Minibinder variants against an HTH asnC-type domain-containing protein

A phenylalanine on a helix of the target, an HTH asnC-type domain-containing protein, sits in the middle of this binding site, with arginines and a glutamine nearby and a strand running alongside. The 88-residue minibinder faces it with helices 3 and 4.

Target sequence: MPAELDRLDMKILDRLQIDASESSSEIADRVGLSQSPCWRRMQRLKEEGYVRHTVAVLDREKFGESMFIFAQLKMSRLSDQERDRFVHAVEATPEILEAYTLFGEMDVMLKVLAPNIAWYQNFTFRTLLRLPGVEDVRSTATLSELKCTHRLPLPSLPG

Starting binder sequence: GDEEKEELKEAAEEFIEQAKEDIPDMSEELKENLEELEEVIEDFLEDPDNEELIDRVYDAMGKLYIAFRNTKAHKLLIKAFKAFLRVR

In silico complex, binder last:
């Protein structure tokens, strides 16, 4: 834990992860502060960069059928320029929601939002296998979403 | 050029042979998908600038991806696709 965060800071951050639209007085009530000291803590935490962005979370089901598919990419050796082109191409592909480098036999993991399997089959060949340096794609389709959260589990502090 | 076209023809034949070994009792639908790939590659090689044939190659290969993903033929499908990209 950073030495500068205390128990109240952690509670405030956790409330912000649950609902960032809560006012400082609402958060103060939940964490046991009056409004003014809670507001000052919130401003400090934001200024120090603990809160990176605030966004709306949309209900994906309202926009039709979709599924997540995890793709693992095997990559050739890339020059720095080729790696930059790969990263830019991934960043420019809106259906790729997450991308990670991996330890192990495969080199990159992608989370892809697809409307169905047929679309994903074409996406594999029309997009993924055309990305710079991609030698192979191995895919795992998900059946159902059991949990998806961006909420960090903040540790409890004593006292 | 003629070298790239020959490479695609050979890679596609190699994939089809391995696919039949990997799933000897394949469904009628999967057999039809393999036949479509063979036919569309022959047509594409005679007219490689034809956008409709290019789209049909993408679709034909896509239809085979899932069925062969855990077989020896998987890498041969990827090889055939890369050969296709070098022709077009």
């Amino acid at each position: 834990m950073p030495a500068e965060l205390d128990r109240l800071d952690m509670k405030i951050l956790d409330r912000l992860q649950i609902d960032a639209s809560e006012s400082s007085s609402e958060i103060a009530d939940r964490v046991g502060l009056s409004q003014s000291p809670c507001w000052r803590r919130m401003q400090r935490l934001k200024e120090e960069g603990y809160v990176r962005h605030t966004v709306a979370v949309l209900d994906r089901e309202k926009f039709g059928e979709s599924m997540f598919i995890f793709a693992q990419l095997k990559m050739s050796r890339l020059s720095d320029q080729e790696r930059d082109r790969f990263v830019h191409a991934v960043e420019a592909t809106p259906e790729i929601l997450e991308a990670y480098t991996l330890f192990g036999e495969m080199d990159v993991m992608l989370k892809v939002l697809a409307p169905n399997i047929a679309w994903y089959q074409n996406f594999t060949f029309r997009t993924l296998l055309r990305l710079p340096g991609v030698e192979d794609v191995r895919s795992t389709a998900t059946l159902s979403e059991l949990k998806c959260t961006h909420r960090l589990p903040l540790p409890s502090l004593p006292g | 050029g003629d070298e790239e076209k020959e490479e695609l023809k050979e890679a596609a034949e190699e994939f089809i042979e391995q696919a039949k070994e990997d799933i000897p009792d394949m469904s009628e639908e999967l057999k039809e998908n393999l036949e479509e790939l063979e036919e569309v590659i022959e047509d594409f090689l005679e007219d490689p600038d034809n956008e409709e044939l290019i789209d049909r190659v993408y679709d034909a290969m896509g239809k085979l991806y899932i069925a062969f993903r855990n077989t020896k033929a998987h890498k041969l499908l990827i090889k055939a696709f890369k050969a296709f990209l070098r022709v077009r």

In the starting design, the binder's Tyr58, Met61, Tyr65, Leu77, Ile78 and Phe81 surround that phenylalanine, target Phe125, while its Asp55 and Asp59 form salt bridges with target Arg126. All structures and effects described here come from computational prediction, and none is measured. Each variant is made from and compared with the parent, meaning the best design up to that point.

1. Leu77 to Ala and Phe81 to Tyr, both in binder helix 4, together give a variant predicted to bind much more weakly. In the parent, Leu77 rests against target Phe125, and Phe81 against Phe125, Leu129 and Arg130. The variant has no reliable placement on the target. Alanine removes hydrophobic bulk and tyrosine brings a hydroxyl into a largely nonpolar contact, so either mutation could be responsible. Neither is kept.

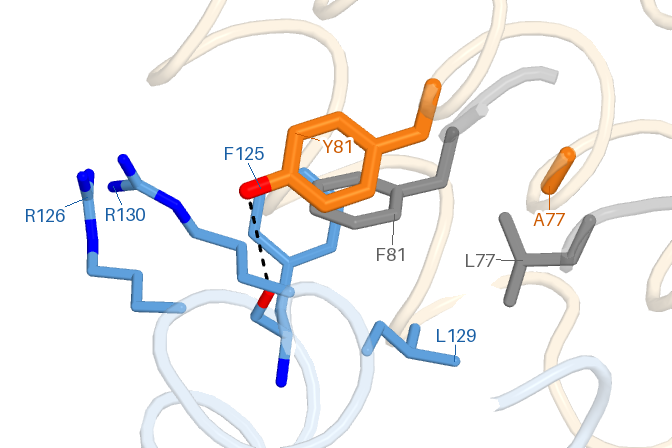
Phe81 to Tyr and Leu77 to Ala near target Phe125, Arg126, Leu129 and Arg130, with old side chains in gray, new ones in orange and target residues in blue. Only one of the repeated predictions is pictured each time, with dashes for its possible hydrogen bonds; the text counts only contacts that most of the models share.

2. Tyr65 to Met, in helix 3, is predicted to bind more weakly, and the parent stays. The tyrosine lies against target Thr124, Phe125 and Ser139, and hydrogen bonds to Ser139 and the Val137 backbone, linking the target's helix and strand. Methionine is hydrophobic but has neither the ring nor the hydroxyl. That probably accounts for the loss, although the variant's own contacts are too uncertain to read.

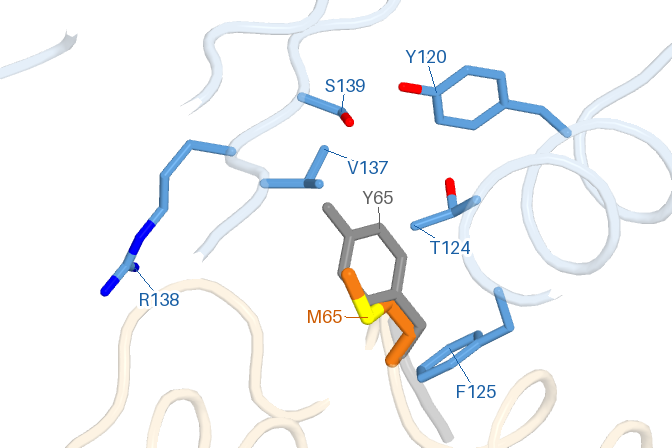
Tyr65 to Met, with target Thr124, Phe125, Val137 and Ser139.

3. With Phe81 to Val alone, the design is predicted to bind much more weakly. The parent's ring reaches from helix 4 to target Phe125, Leu129 and Arg130, whereas the variant yields no dependable bound structure. A short, branched valine probably cannot span that patch, and it is also less suited to a helix. Phe81 is retained.

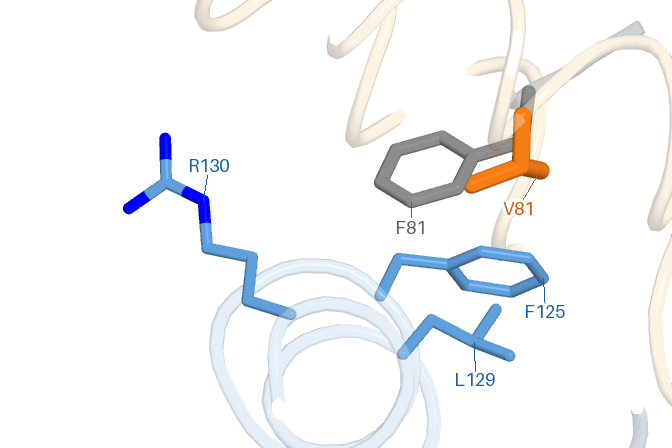
Phe81 to Val beside target Phe125, Leu129 and Arg130.

4. Gly62 to Ala, in helix 3, is predicted to bind much more tightly. Glycine offers only a backbone hydrogen bond to target Gln121. Alanine preserves that bond and sets its methyl group against Gln121 and Asn122. It likely fills a small gap, and it may also steady the helix, since alanine favors that conformation far more than glycine does. This variant becomes the parent.

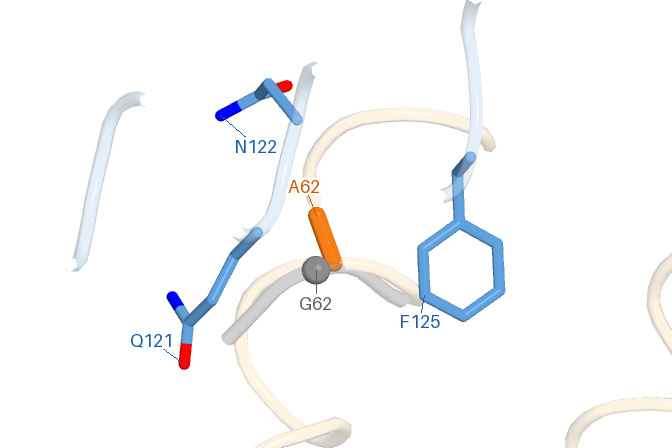
Gly62 to Ala, with target Gln121, Asn122 and Phe125.

5. A variant combining Ala62 to Phe with Arg88 to Asp, at the binder's C-terminus, is predicted to bind much more weakly and is set aside. In the parent, Ala62 fits against target Gln121 and Asn122, and Arg88 lies near the like charge of target Arg130. The new complex cannot be modelled with confidence. Aspartate should relieve the charge repulsion, so crowding by the ring at position 62 is the likelier cause, but the two effects are not separated.

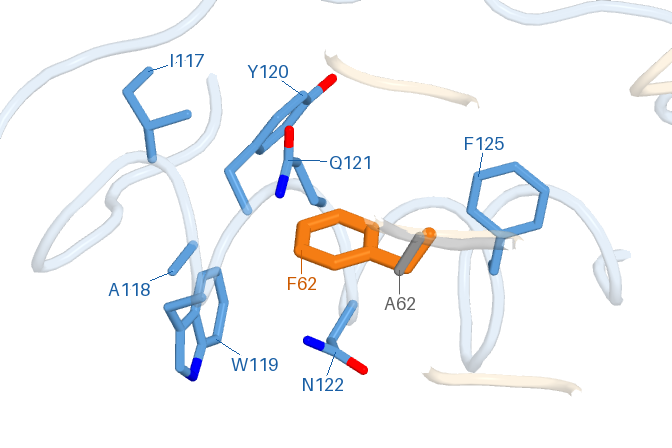
Ala62 to Phe, laid onto the parent's pose, among target residues including Gln121, Asn122 and Phe125.

6. Pairing Tyr58 to Asp in helix 3 with His74 to Tyr in helix 4 gives a design predicted to bind much more weakly. Tyr58 contacts target Phe125, Arg126 and Arg130 and hydrogen bonds to Arg130. His74 hydrogen bonds to target Asp136 and the Val137 backbone while leaning on Arg138. No trustworthy arrangement emerges for the variant. Losing the ring at 58, disturbing the hydrogen bonds at 74, or both could explain this, and the parent is unchanged.

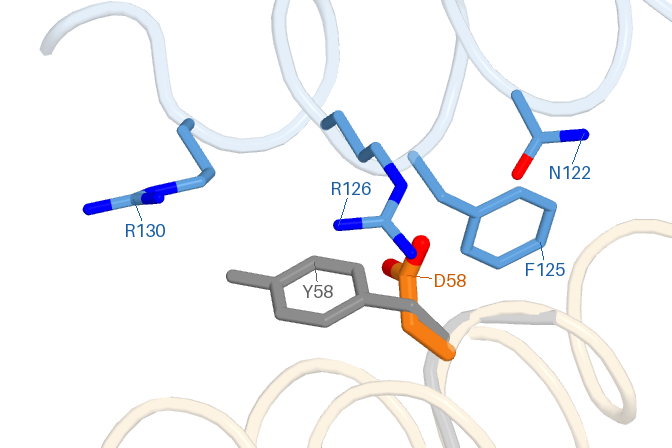
Tyr58 to Asp, superimposed on the parent's pose, with target Asn122, Phe125, Arg126 and Arg130.

7. Ile66 to Phe, at the end of helix 3, is predicted to bind more tightly. Isoleucine touches target Ile117 and Gln121. Phenylalanine keeps both contacts, extends to Tyr120 and Ser139, and gains a backbone hydrogen bond to Gln121. This part of the target appears to have room for a broad aromatic side chain, which covers surface that isoleucine leaves unused. Phe66 joins Ala62 in the parent.

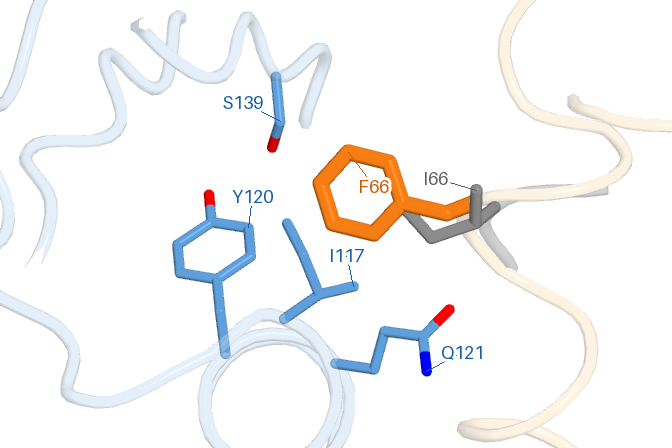
Ile66 to Phe, with target Ile117, Tyr120, Gln121 and Ser139.

8. When His74 to Ile and Phe81 to Tyr are made together in helix 4, the binder is predicted to bind much more weakly. The parent's His74 hydrogen bonds to target Asp136, Arg138 and the Val137 backbone, which an isoleucine side chain cannot do, and Phe81 sits against target Phe125 and Leu129. How the variant would dock is unclear. Tyr81 also appears in variant 1, but never alone, so its share of the loss is unknown. Both mutations are dropped.

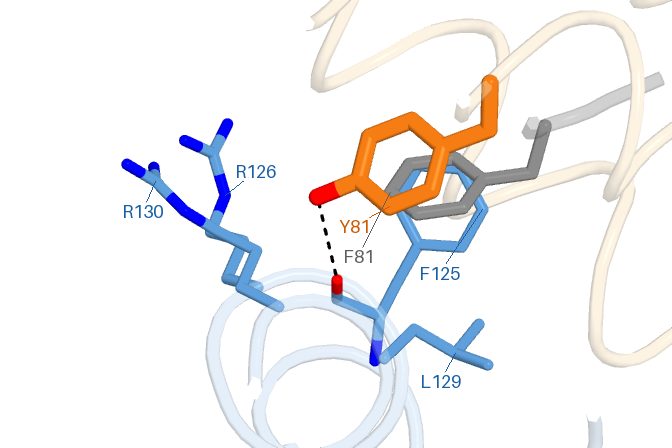
Phe81 to Tyr near target Phe125, Arg126, Leu129 and Arg130.

9. Ala62 to Lys in helix 3, together with Lys82 to Met in helix 4, is predicted to bind much more weakly. In the parent, Ala62 is tucked against target Gln121 and Asn122, while Lys82 hydrogen bonds to the backbone of target Val134 and runs along Glu135. The variant lacks a credible binding geometry. A long, charged lysine may not fit at 62, and methionine has no amino group to donate a hydrogen bond at 82. Either could matter, and neither is carried forward.

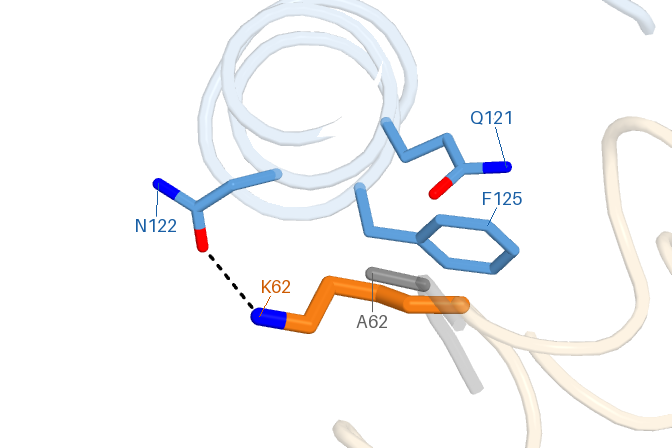
Ala62 to Lys beside target Gln121, Asn122 and Phe125.

10. Ala67 to Pro, in the loop after helix 3, and Arg88 to Met, at the C-terminus, yield a variant predicted to bind more tightly. Ala67 has no consistent target contact, and Pro67 only grazes target Gln121. Met88 just brushes target Arg130, but the like charge beside that arginine is gone, and binder Leu85 now settles against it. Reduced repulsion and a stiffer loop are both plausible contributions, and neither is isolated. Both mutations enter the parent.

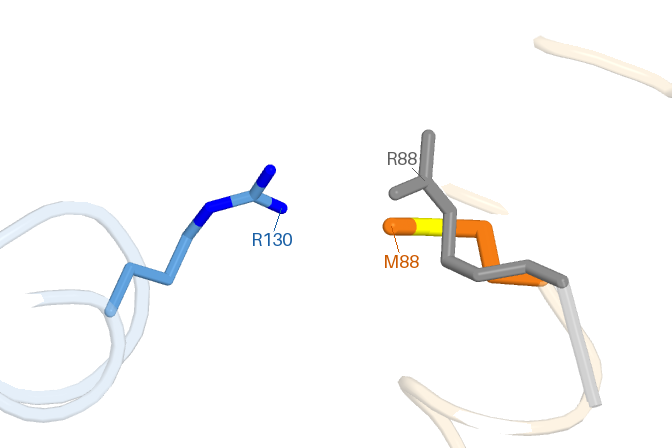
Arg88 to Met, with target Arg130.

11. Ile78 to Lys, in helix 4, is predicted to bind much more weakly. Isoleucine makes a hydrophobic contact with target Leu129, while the lysine variant cannot be placed reliably. The mutation probably forces a charge into the nonpolar center of the interface, where shedding its water is costly. Ile78 stays.

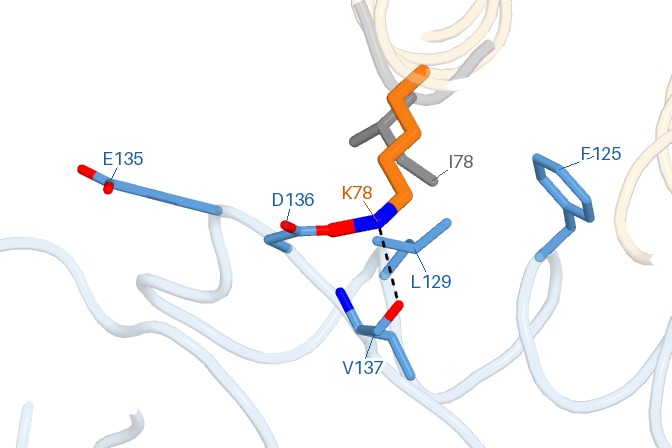
Ile78 to Lys, with target Phe125, Leu129, Glu135, Asp136 and Val137.

12. With Tyr58 to Glu in helix 3, the design is predicted to bind more weakly. Tyrosine lies against target Phe125 and Arg126 and hydrogen bonds to Arg130. Glutamate still touches Arg126 and forms salt bridges with both arginines, but it loses Phe125. The charge pairs apparently do not make up for the aromatic contact, and the parent keeps its tyrosine.

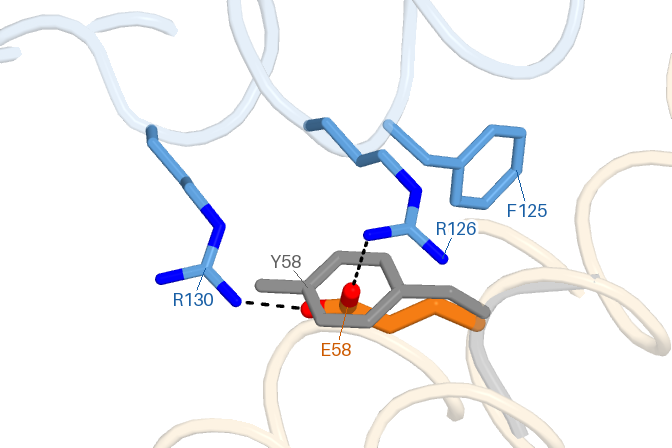
Tyr58 to Glu near target Phe125, Arg126 and Arg130.

13. Met61 to Phe, in helix 3, is predicted to bind about as tightly as the parent. Either side chain contacts target Phe125, and in the variant binder Ile78 reaches that ring as well. The added contact brings no clear benefit, which suggests that methionine already supplies the hydrophobic surface needed here. The mutation is not adopted.

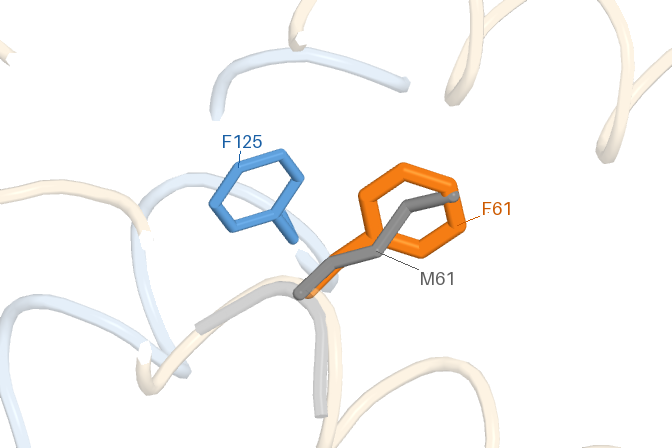
Met61 to Phe beside target Phe125.

14. The variant carrying Tyr58 to Trp is predicted to bind much more weakly and is not kept. Tryptophan lies along target Arg126 and Arg130 but gives up tyrosine's contact with Phe125 and its hydrogen bond to Arg130. Elsewhere, binder Asp55 loses its backbone hydrogen bond to Arg126, and binder Leu85 no longer packs against Arg130. The larger ring seems to disturb the fit around both arginines, without the salt bridges that may cushion the loss with glutamate.

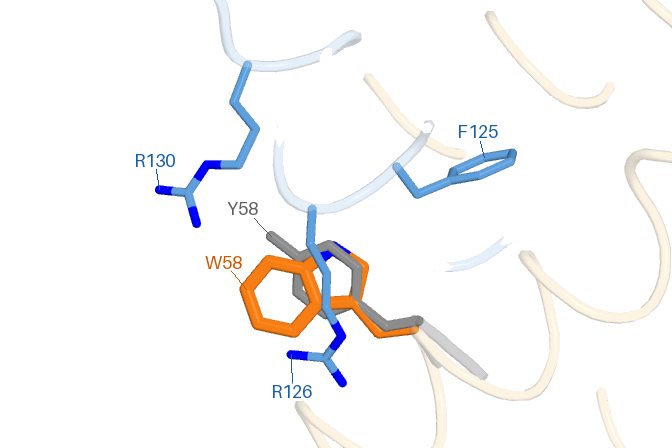
Tyr58 to Trp, with target Phe125, Arg126 and Arg130.

15. Lys63 to Glu, in helix 3, leaves predicted binding essentially unchanged. Both side chains make only marginal contact with target Gln121. Reversing the charge probably matters little because neither residue pairs with a charged group on the target. The parent retains Lys63.

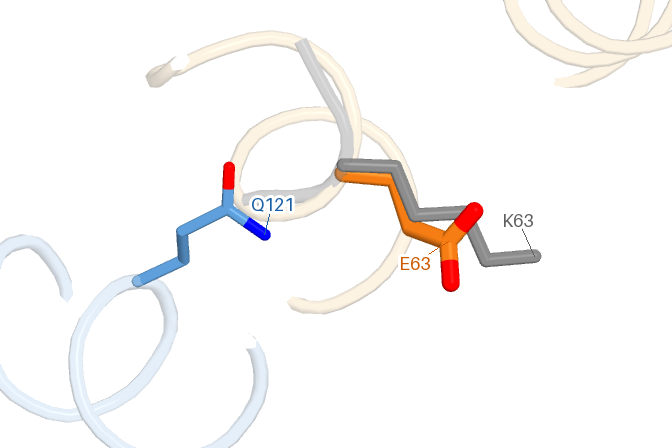
Lys63 to Glu near target Gln121.

16. Lys63 to Gly is also predicted to bind about as tightly as the parent. Glycine, like lysine, scarcely meets target Gln121, and binder Lys75 gains a salt bridge with target Asp136. That gain might be offset by a more flexible helix, but the contacts alone do not explain why it has no net effect. The parent stands.

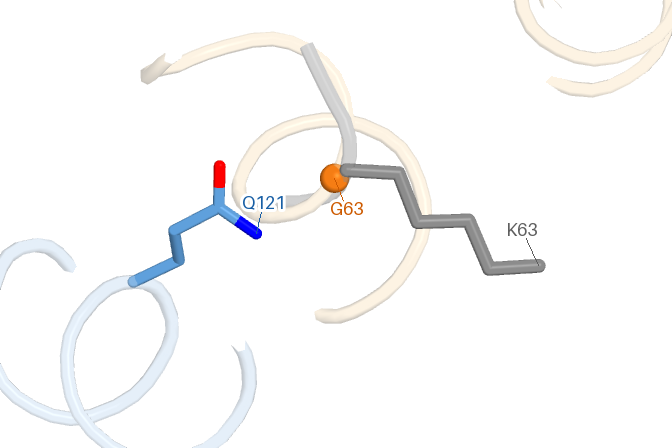
Lys63 to Gly, with target Gln121.

17. Leu85 to Met, in helix 4, makes no appreciable difference to predicted binding. Leucine rests on target Arg130, whereas methionine lightly skims Leu129 and Arg130. This position at the rim seems to accept either hydrophobic side chain, and Leu85 remains.

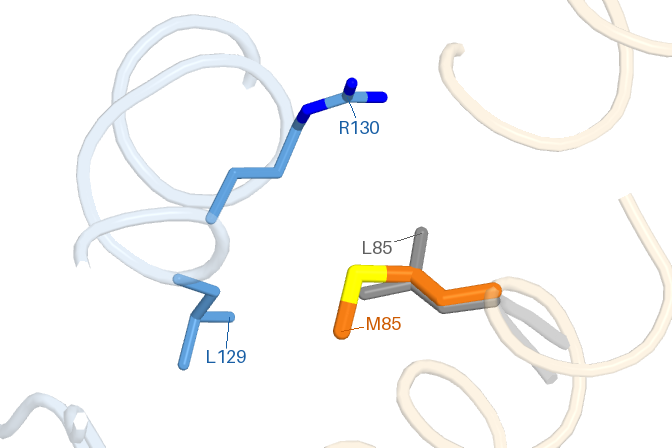
Leu85 to Met beside target Leu129 and Arg130.

The best design overall is variant 10, which carries Gly62 to Ala, Ile66 to Phe, Ala67 to Pro and Arg88 to Met. It is predicted to bind much more tightly than the starting design, and its interface is modelled with confidence.

Final binder sequence: GDEEKEELKEAAEEFIEQAKEDIPDMSEELKENLEELEEVIEDFLEDPDNEELIDRVYDAMAKLYFPFRNTKAHKLLIKAFKAFLRVM

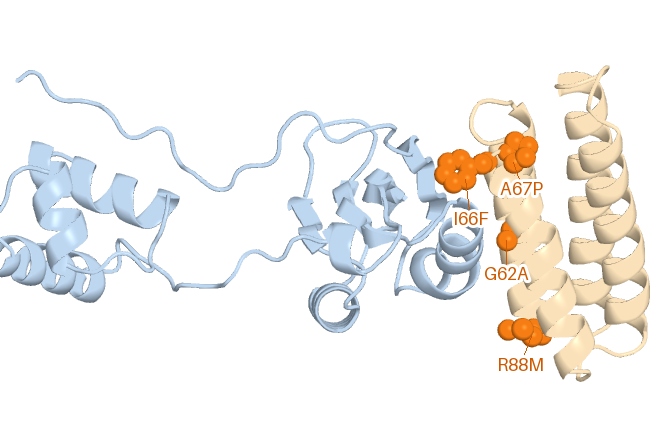
The whole final complex, with the target in pale blue, the binder in pale orange and the side chains that differ from the start as orange spheres.

Against this target, the predictions favor a closely fitted hydrophobic cluster around target Phe125 and Leu129. On the binder, that means phenylalanine at 81, a nonpolar residue such as isoleucine at 78, and tyrosines at 58 and 65, which combine ring contacts with hydrogen bonds. Position 61 takes methionine or phenylalanine. Near target Gln121, the preferred pairing is a small alanine at 62 and a larger phenylalanine at 66.

Around that center, the favored design keeps Leu77 against target Phe125, His74 bonded to the target strand and Lys82 bonded to the adjoining loop, although these residues are changed only in combination with others. Binder Asp55 and Asp59 pair with target Arg126 and are never varied. Proline at 67 and an uncharged methionine at 88 are favored as a pair, while positions 63 and 85 tolerate the substitutions tried.

The predictions argue against shrinking Phe81, putting a lysine at 78, or exchanging either tyrosine, even for a larger ring or a complementary charge at 58. Bulky side chains at 62 are probably also best avoided, though that evidence comes only from paired mutations.